The site on this anti-sigma factor antagonist from Pseudonocardiales posed a problem of mixed chemistry: a largely nonpolar surface, spread over helices and loops, with acidic side chains on one border and arginines on another. A binder had to cover the greasy part while accommodating both kinds of charge.

Target sequence: MRMGPTLEPSGGGDDQLSVRTERPDPGTTVLHVRGEVDMLTSSRLQTSIEQSLDAEPQVLVVDLEDVGFLGTSGLAALIQIRGAARLAGAELRLACTNRQVLRPLALAGLTGLFSIYESVPAALDAQLAE

Starting design, a 74-residue minibinder: SDDEAYINRILKEFPKELQELKPLIKKLKKSKNGKSGATKKLRARFKSLMLTFPIFYKVVEQYYKEKKEEEKKQ

Backbone model:
Amino acid sequence: MRMGPTLEPSGGGDDQLSVRTERPDPGTTVLHVRGEVDMLTSSRLQTSIEQSLDAEPQVLVVDLEDVGFLGTSGLAALIQIRGAARLAGAELRLACTNRQVLRPLALAGLTGLFSIYESVPAALDAQLAE
Amino acid sequence: SDDEAYINRILKEFPKELQELKPLIKKLKKSKNGKSGATKKLRARFKSLMLTFPIFYKVVEQYYKEKKEEEKKQ
């Protein structure tokens, strides 16, 4: 038996988006995002990132490699996250090679607003590769 | 194509974002104390929509621009 997705007001979108936080050192936070970032889940992604900024990291890496869909609400959330990181003094880095993320960014003309790396290790090593 | 599937999906989803305003407006109508978490939520939702709509427009515009250029090469 199947119910429509709009009849399940969980408030967080747990069944379609997961965010896992990793802190490899005190100045760095990595958020691993998995699932779909759409109108139902984008606010949860934004809240998760804003909460991670409360720790005042120097670098925030958002790993989007396991994102299967990035809707226009998700693109808007990324812009707001970029603004929040700038206000907090954190450098935002995206880790992704996934067409499901990179193509929407390109269509929206937003790719140049973000520092995008091939992987989380590459994003972490950028401080050392100067 | 993957681009076409993506465009079709966002065309279906964007009108639903406007529908999410309805329950927040209902809560505002029921709030008689002048104190409402719904006012904060409505403002936040509206701010998100103000960002989302220009992005939606640009994505659709760029897709059809690229589709037109692709047709010229055939």

The binder's first helix lay against the target loops bearing Met39 and Phe69, while its second met the target helices around Thr72 and Leu107. Each trial edited the incumbent, the best design so far. Nothing was measured here; all structures and outcomes came from a predictive model.

## Trial 1: Tyr6Arg

Tyr6Arg ranked far worse than the starting design. The tyrosine, in the binder's first helix, had rested against target Phe69, Leu70 and Pro104 and hydrogen-bonded to the Leu70 backbone. With arginine, the model could not place the binder reliably. Trading a ring for a flexible, charged chain probably suited these nonpolar surroundings poorly.

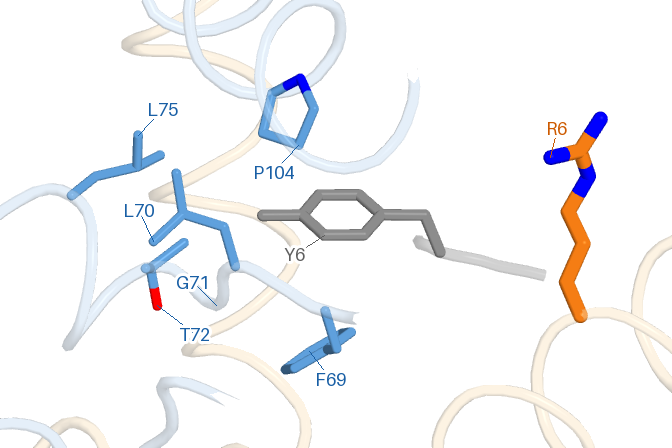
Tyr6Arg overlaid on the earlier pose, with the old side chain gray, the new one orange, and target residues including Phe69, Leu70 and Pro104 blue. Dashes in these pictures mark polar contacts in a single prediction; the discussion ignores those that don't recur across predictions.

## Trial 2: Arg9Pro and Arg45Ser

Together, Arg9Pro and Arg45Ser underperformed the incumbent in silico. Binder Arg9 had formed salt bridges with target Glu36 and Asp38 and leaned on Phe69; proline kept only the Phe69 contact. Binder Glu17 also lost its hydrogen bond to target Ser73. Arg45, in the binder's second helix, had only grazed target Met39, so the lost bridges and proline's poor fit in a helix were the likelier causes.

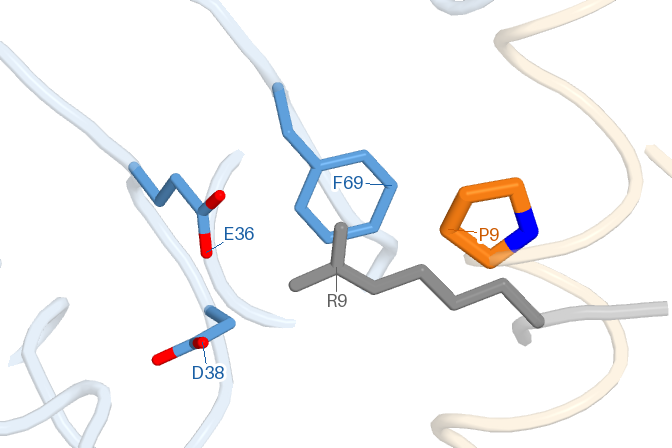
Arg9Pro beside target Glu36, Asp38 and Phe69.

## Trial 3: Tyr6Leu

With Tyr6Leu, the design ranked far worse. No dependable binding mode replaced the tyrosine's fit against target Phe69, Leu70 and Pro104. Leucine is nonpolar, so hydrophobicity alone seemed insufficient: the position probably needed a broad ring, a hydrogen bond to the target backbone, or both.

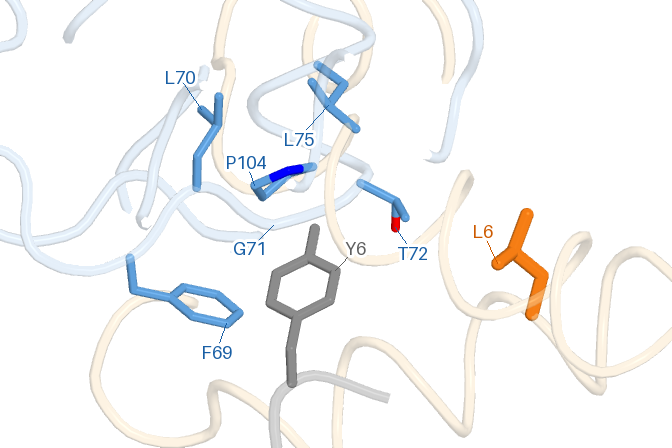
Tyr6Leu superimposed on the earlier pose, near target Phe69, Leu70 and Pro104.

## Trial 4: Leu51Ile

Leu51Ile left the ranking essentially unchanged. In the binder's second helix, leucine had touched target Gln80, and isoleucine reached Ala76 as well. Either branching pattern apparently served at this size, and the starting design remained the incumbent.

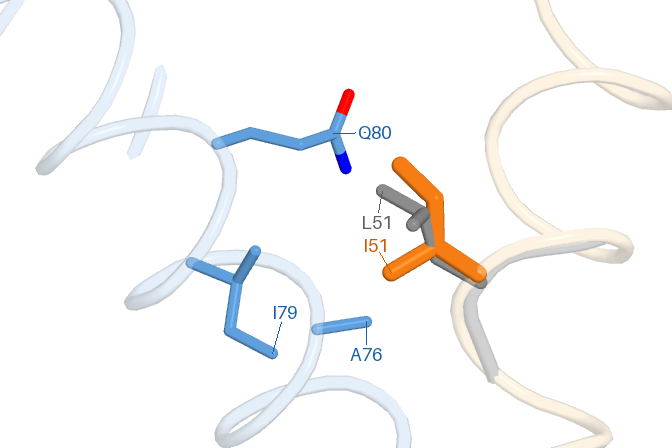
Leu51Ile with target Ala76, Ile79 and Gln80.

## Trial 5: Ile55Gln and Gln62Lys

The pair Ile55Gln and Gln62Lys underperformed badly in silico. On the binder's second helix, Ile55 had nestled among target Thr72, Leu75, Ala76 and Ile79, and binder Gln62 had met target Leu107. The variant's placement was uncertain. Burying an amide in a mostly nonpolar patch was a plausible cost, although the new lysine could also have contributed.

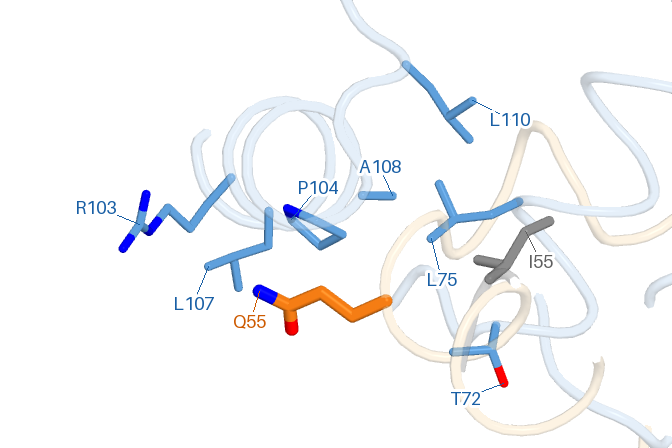
Ile55Gln laid onto the earlier pose, with target residues including Thr72, Leu75 and Leu107.

## Trial 6: Tyr6Trp

Tyr6Trp ranked better and became the incumbent. Tryptophan retained the contacts with target Phe69 and Pro104 and the hydrogen bond to the Leu70 backbone, while exchanging packing against Leu70 for Gly71 and Leu107. Elsewhere, binder Lys47 settled against target Gln80. The indole probably helped by offering a larger aromatic face that still carried a hydrogen-bond donor, a combination neither arginine nor leucine supplied.

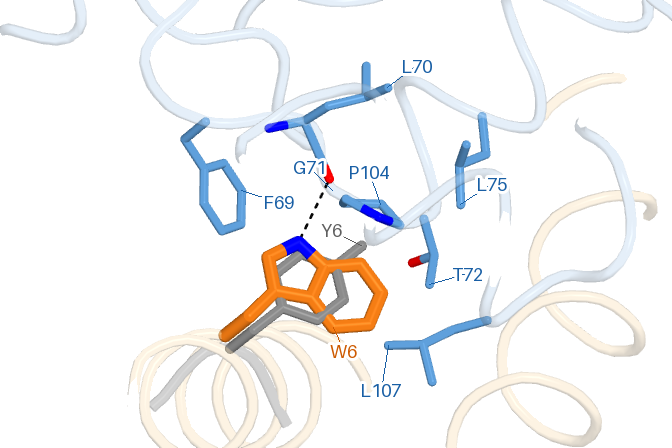
Tyr6Trp among target Phe69, Leu70, Gly71, Pro104 and Leu107.

## Trial 7: Leu51Ala and Phe56Tyr

Combining Leu51Ala with Phe56Tyr gave a design that ranked worse than the new incumbent. Binder Leu51 had by now covered target Ala76 and Gln80, which alanine scarcely reached, and binder Lys47 lost its contact with Gln80 too. The tyrosine engaged target Thr72 more fully than phenylalanine had. Lost packing may have outweighed that gain, but the edits were not tested separately.

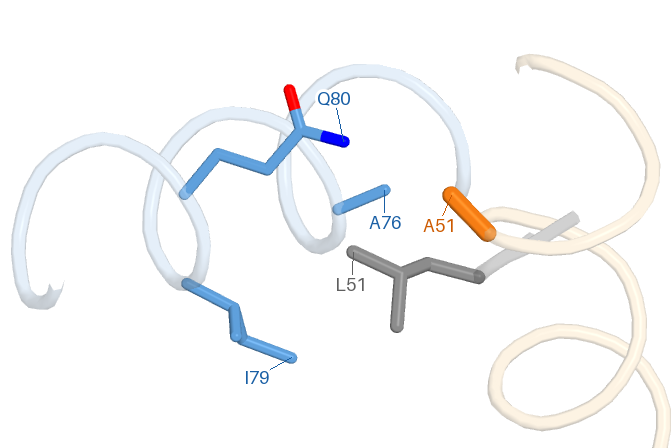
Leu51Ala facing target Ala76, Ile79 and Gln80.

## Trial 8: Lys58Leu

Lys58Leu ranked about level with the incumbent and was not kept. The second-helix lysine had lain against target Ala108, whereas leucine only brushed Leu107 and Ala108. The charge seemed dispensable, yet a greasier side chain did not automatically pack more closely.

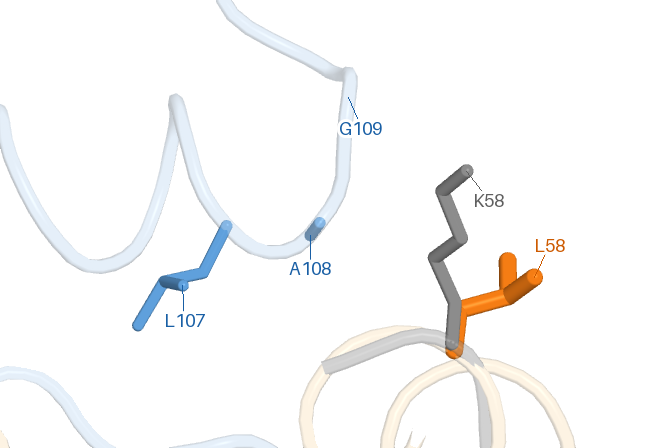
Lys58Leu near target Leu107, Ala108 and Gly109.

## Trial 9: Thr52Ile and Gln62Leu

Thr52Ile with Gln62Leu, both in the second helix, ranked far worse. Isoleucine kept the threonine's contact with target Thr72 and added Ser73, while leucine largely withdrew from target Leu107, where glutamine had packed. Binder Trp6 also picked up target Leu75. These modest shifts did not explain so large a drop.

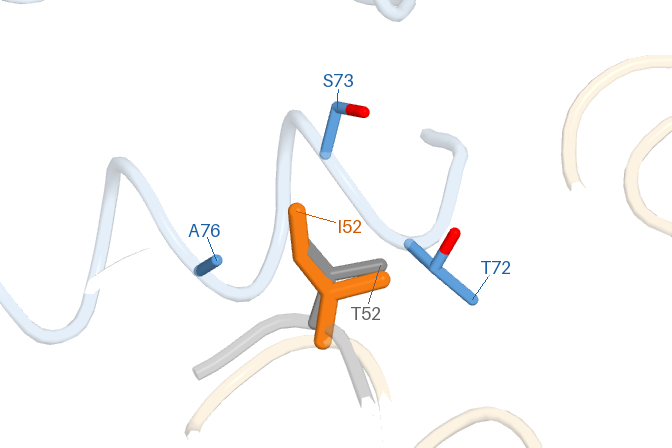
Thr52Ile against target Thr72, Ser73 and Ala76.

## Trial 10: Ala38Tyr and Ile55Asn

The variant carrying Ala38Tyr and Ile55Asn underperformed by a wide margin in silico. Binder Ala38 had made no persistent contact, whereas Ile55 had covered the patch around target Leu75 and Ile79. The model found no trustworthy arrangement for the complex. This second amide at binder position 55 strengthened the suspicion that polarity was unwelcome there, though again another edit came with it.

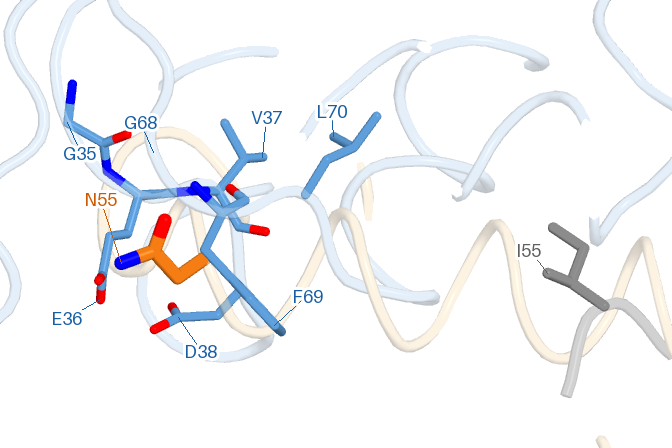
Ile55Asn overlaid on the earlier pose, with target residues including Glu36, Asp38, Phe69 and Leu70.

## Trial 11: Asp2Gln and Lys47Asn

Asp2Gln and Lys47Asn made no appreciable difference to the ranking, and the incumbent stood. Near the binder's N-terminus, aspartate had skimmed target Arg99, and glutamine skimmed both Arg99 and Gln100. Asparagine at binder position 47 loosened the contact with target Gln80. Both positions appeared peripheral.

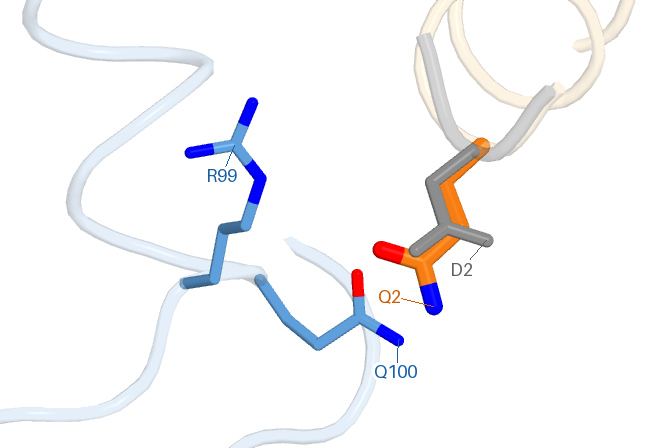
Asp2Gln next to target Arg99 and Gln100.

## Trial 12: Arg9Asp

On its own, Arg9Asp ranked far worse. It put a short, negative side chain where arginine had paired with target Glu36 and Asp38, and the binder no longer docked convincingly. Repulsion had probably replaced attraction. Along with the earlier proline variant, this pointed to a need for positive charge facing the acidic loop.

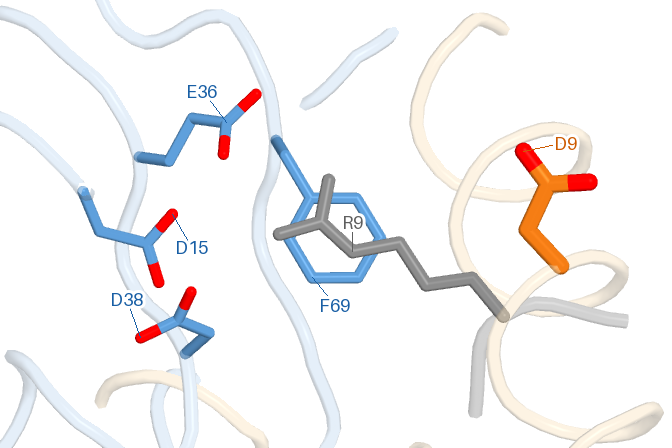
Arg9Asp superimposed on the earlier pose, with target Asp15, Glu36, Asp38 and Phe69.

## Trial 13: Glu13Asp and Ile55Phe

In silico, Glu13Asp plus Ile55Phe strongly underperformed the incumbent. Binder Glu13 had sat near the like-charged target Asp38; aspartate made only glancing contact with target Met39. Phenylalanine kept the isoleucine's partners and extended to target Leu110, while target Gly71 lost contact with binder Trp6 and met binder Ile10. The bulky ring may have shifted how the helices sat, but the shortened acid could equally have mattered.

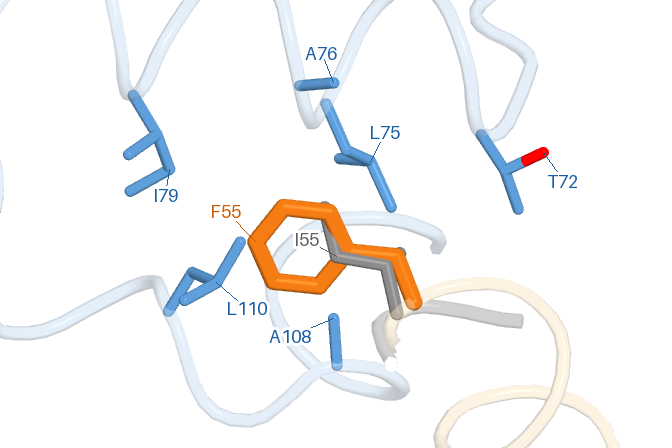
Ile55Phe among target Thr72, Leu75, Ala76, Ile79, Ala108 and Leu110.

## Trial 14: Ala44Gly

The ranking held steady with Ala44Gly, which was not carried forward. Both residues lay at the very limit of contact with target Gln80. The methyl group apparently added little, and glycine's tendency to loosen a helix brought no evident penalty.

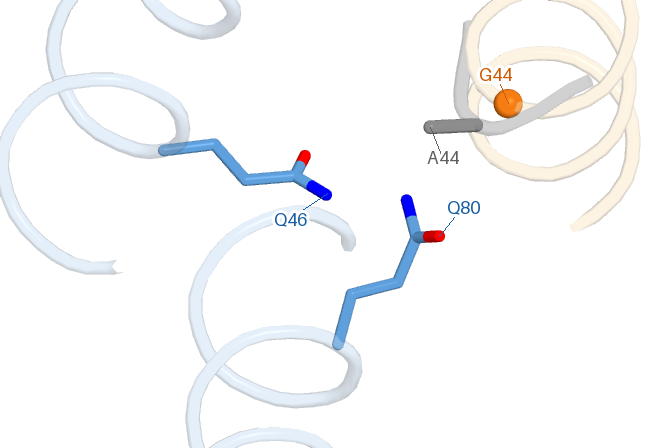
Ala44Gly with target Gln46 and Gln80.

## Trial 15: Glu13Lys

Glu13Lys ranked far worse than the incumbent. Since the first-helix glutamate lay close to target Asp38, reversing its charge might have been expected to create a salt bridge. Instead, the predicted complex became unreliable, and the contacts did not say why. One possibility was that the glutamate helped balance the binder's own nearby Arg9 and Lys16.

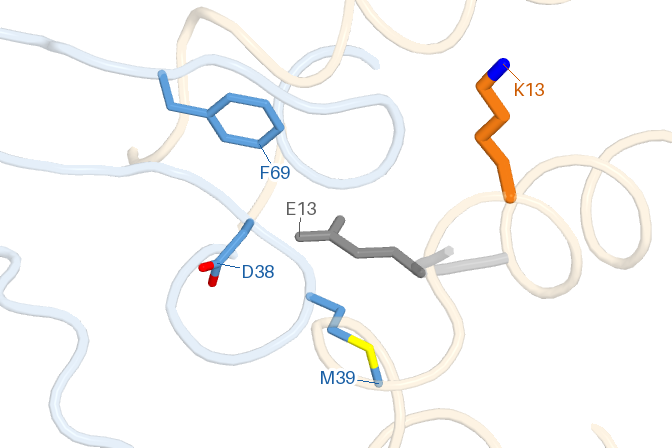
Glu13Lys laid onto the earlier pose, near target Asp38, Met39 and Phe69.

## Trial 16: Ala38Val and Lys47Val

With Ala38Val and Lys47Val, the design underperformed severely in silico. Binder position 38 still made no lasting contact, position 47 let go of target Gln80, and binder Trp6 lost target Gly71. Weakening the Gln80 contact had been tolerated in the asparagine variant, so the trouble may have lain within the binder, whose second helix now carried two additional beta-branched residues of low helical propensity.

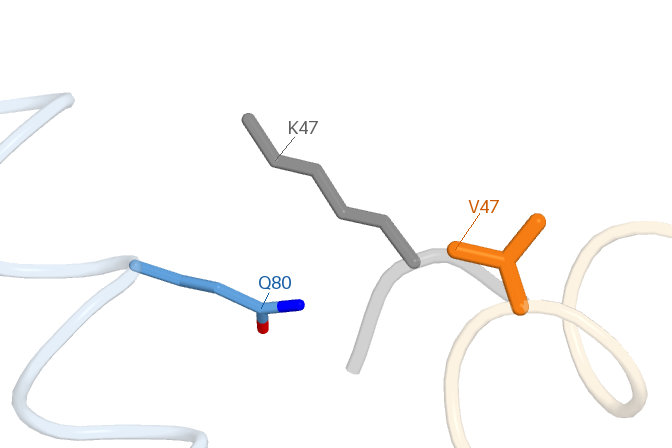
Lys47Val and target Gln80.

## Trial 17: Gly34Pro and Lys58Val

Gly34Pro together with Lys58Val outperformed the incumbent in silico, and both edits were carried forward. Binder position 34, in a loop, had no stable contact before or after, and valine sat against target Ala108 as lysine had. The contacts therefore left the gain unexplained. Proline may have stiffened the loop, or compact valine may have suited a spot that leucine only brushed; neither edit could be credited alone.

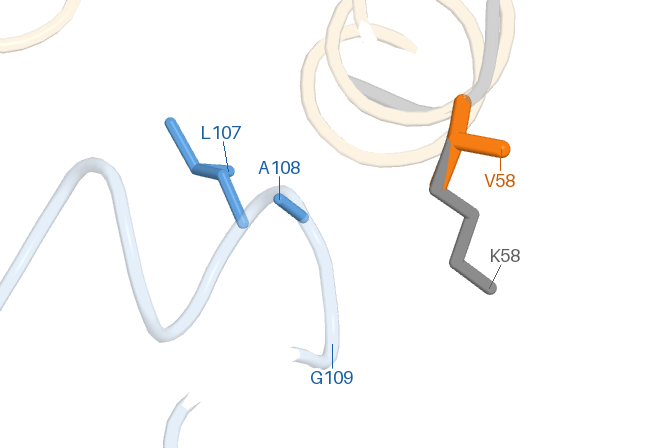
Lys58Val beside target Leu107, Ala108 and Gly109.

## Trial 18: Asn33Asp and Glu61Lys

Asn33Asp and Glu61Lys ranked on a par with the updated incumbent and were not adopted. Neither position, one in the binder's loop and one in its second helix, engaged the target consistently before or after. The altered charges probably faced solvent.

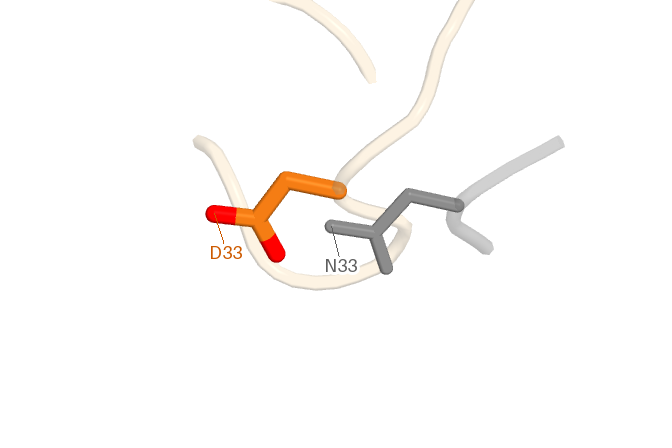
Asn33Asp, with no target residue near enough to be drawn.

## The resulting design

The best design overall came from trial 17. It carried Tyr6Trp, Gly34Pro and Lys58Val, ranked better than the start, and had a confidently predicted interface.

Final sequence: SDDEAWINRILKEFPKELQELKPLIKKLKKSKNPKSGATKKLRARFKSLMLTFPIFYVVVEQYYKEKKEEEKKQ

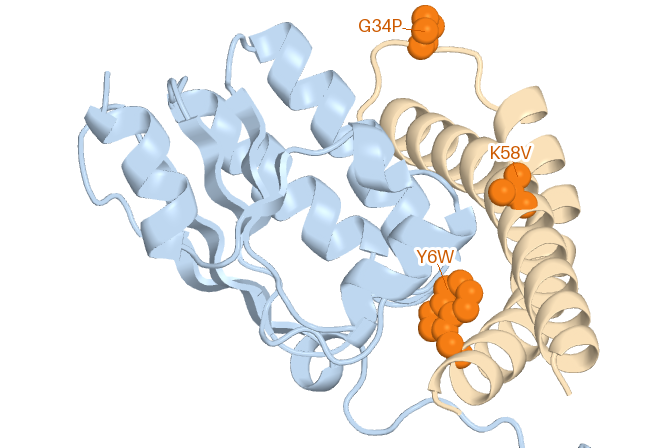
The whole final complex, with the target pale blue, the binder pale orange, and side chains that differ from the start as orange spheres.

## What this target wants

On the binder's first helix, the predictions favored a large aromatic hydrogen-bond donor at position 6, with tryptophan the best tried, covering target Phe69 and Pro104 and bonding to the Leu70 backbone. They also favored arginine at binder position 9, opposite target Glu36 and Asp38. Single edits supported both preferences.

On the second helix, they favored medium-sized aliphatic side chains: isoleucine at binder position 55 against target Leu75 and Ile79, although that evidence came from paired edits, and leucine or isoleucine at binder position 51. Binder Val58, Val59 and Gln62 covered the region of target Leu107 and Ala108. Salt bridges from binder Asp3 and Glu66 to the target's arginines persisted, as did the hydrogen bond from binder Glu17 to target Ser73, but those residues were never edited.

The predictions argued against losing the ring at binder position 6 and against reversing the charge at 9 or 13, even though Glu13 looked mismatched. More tentatively, they disfavored an amide or a bulky ring at 55, alanine at 51 and proline at 9. Extra contacts alone were a poor guide, since several variants gained them and still ranked worse.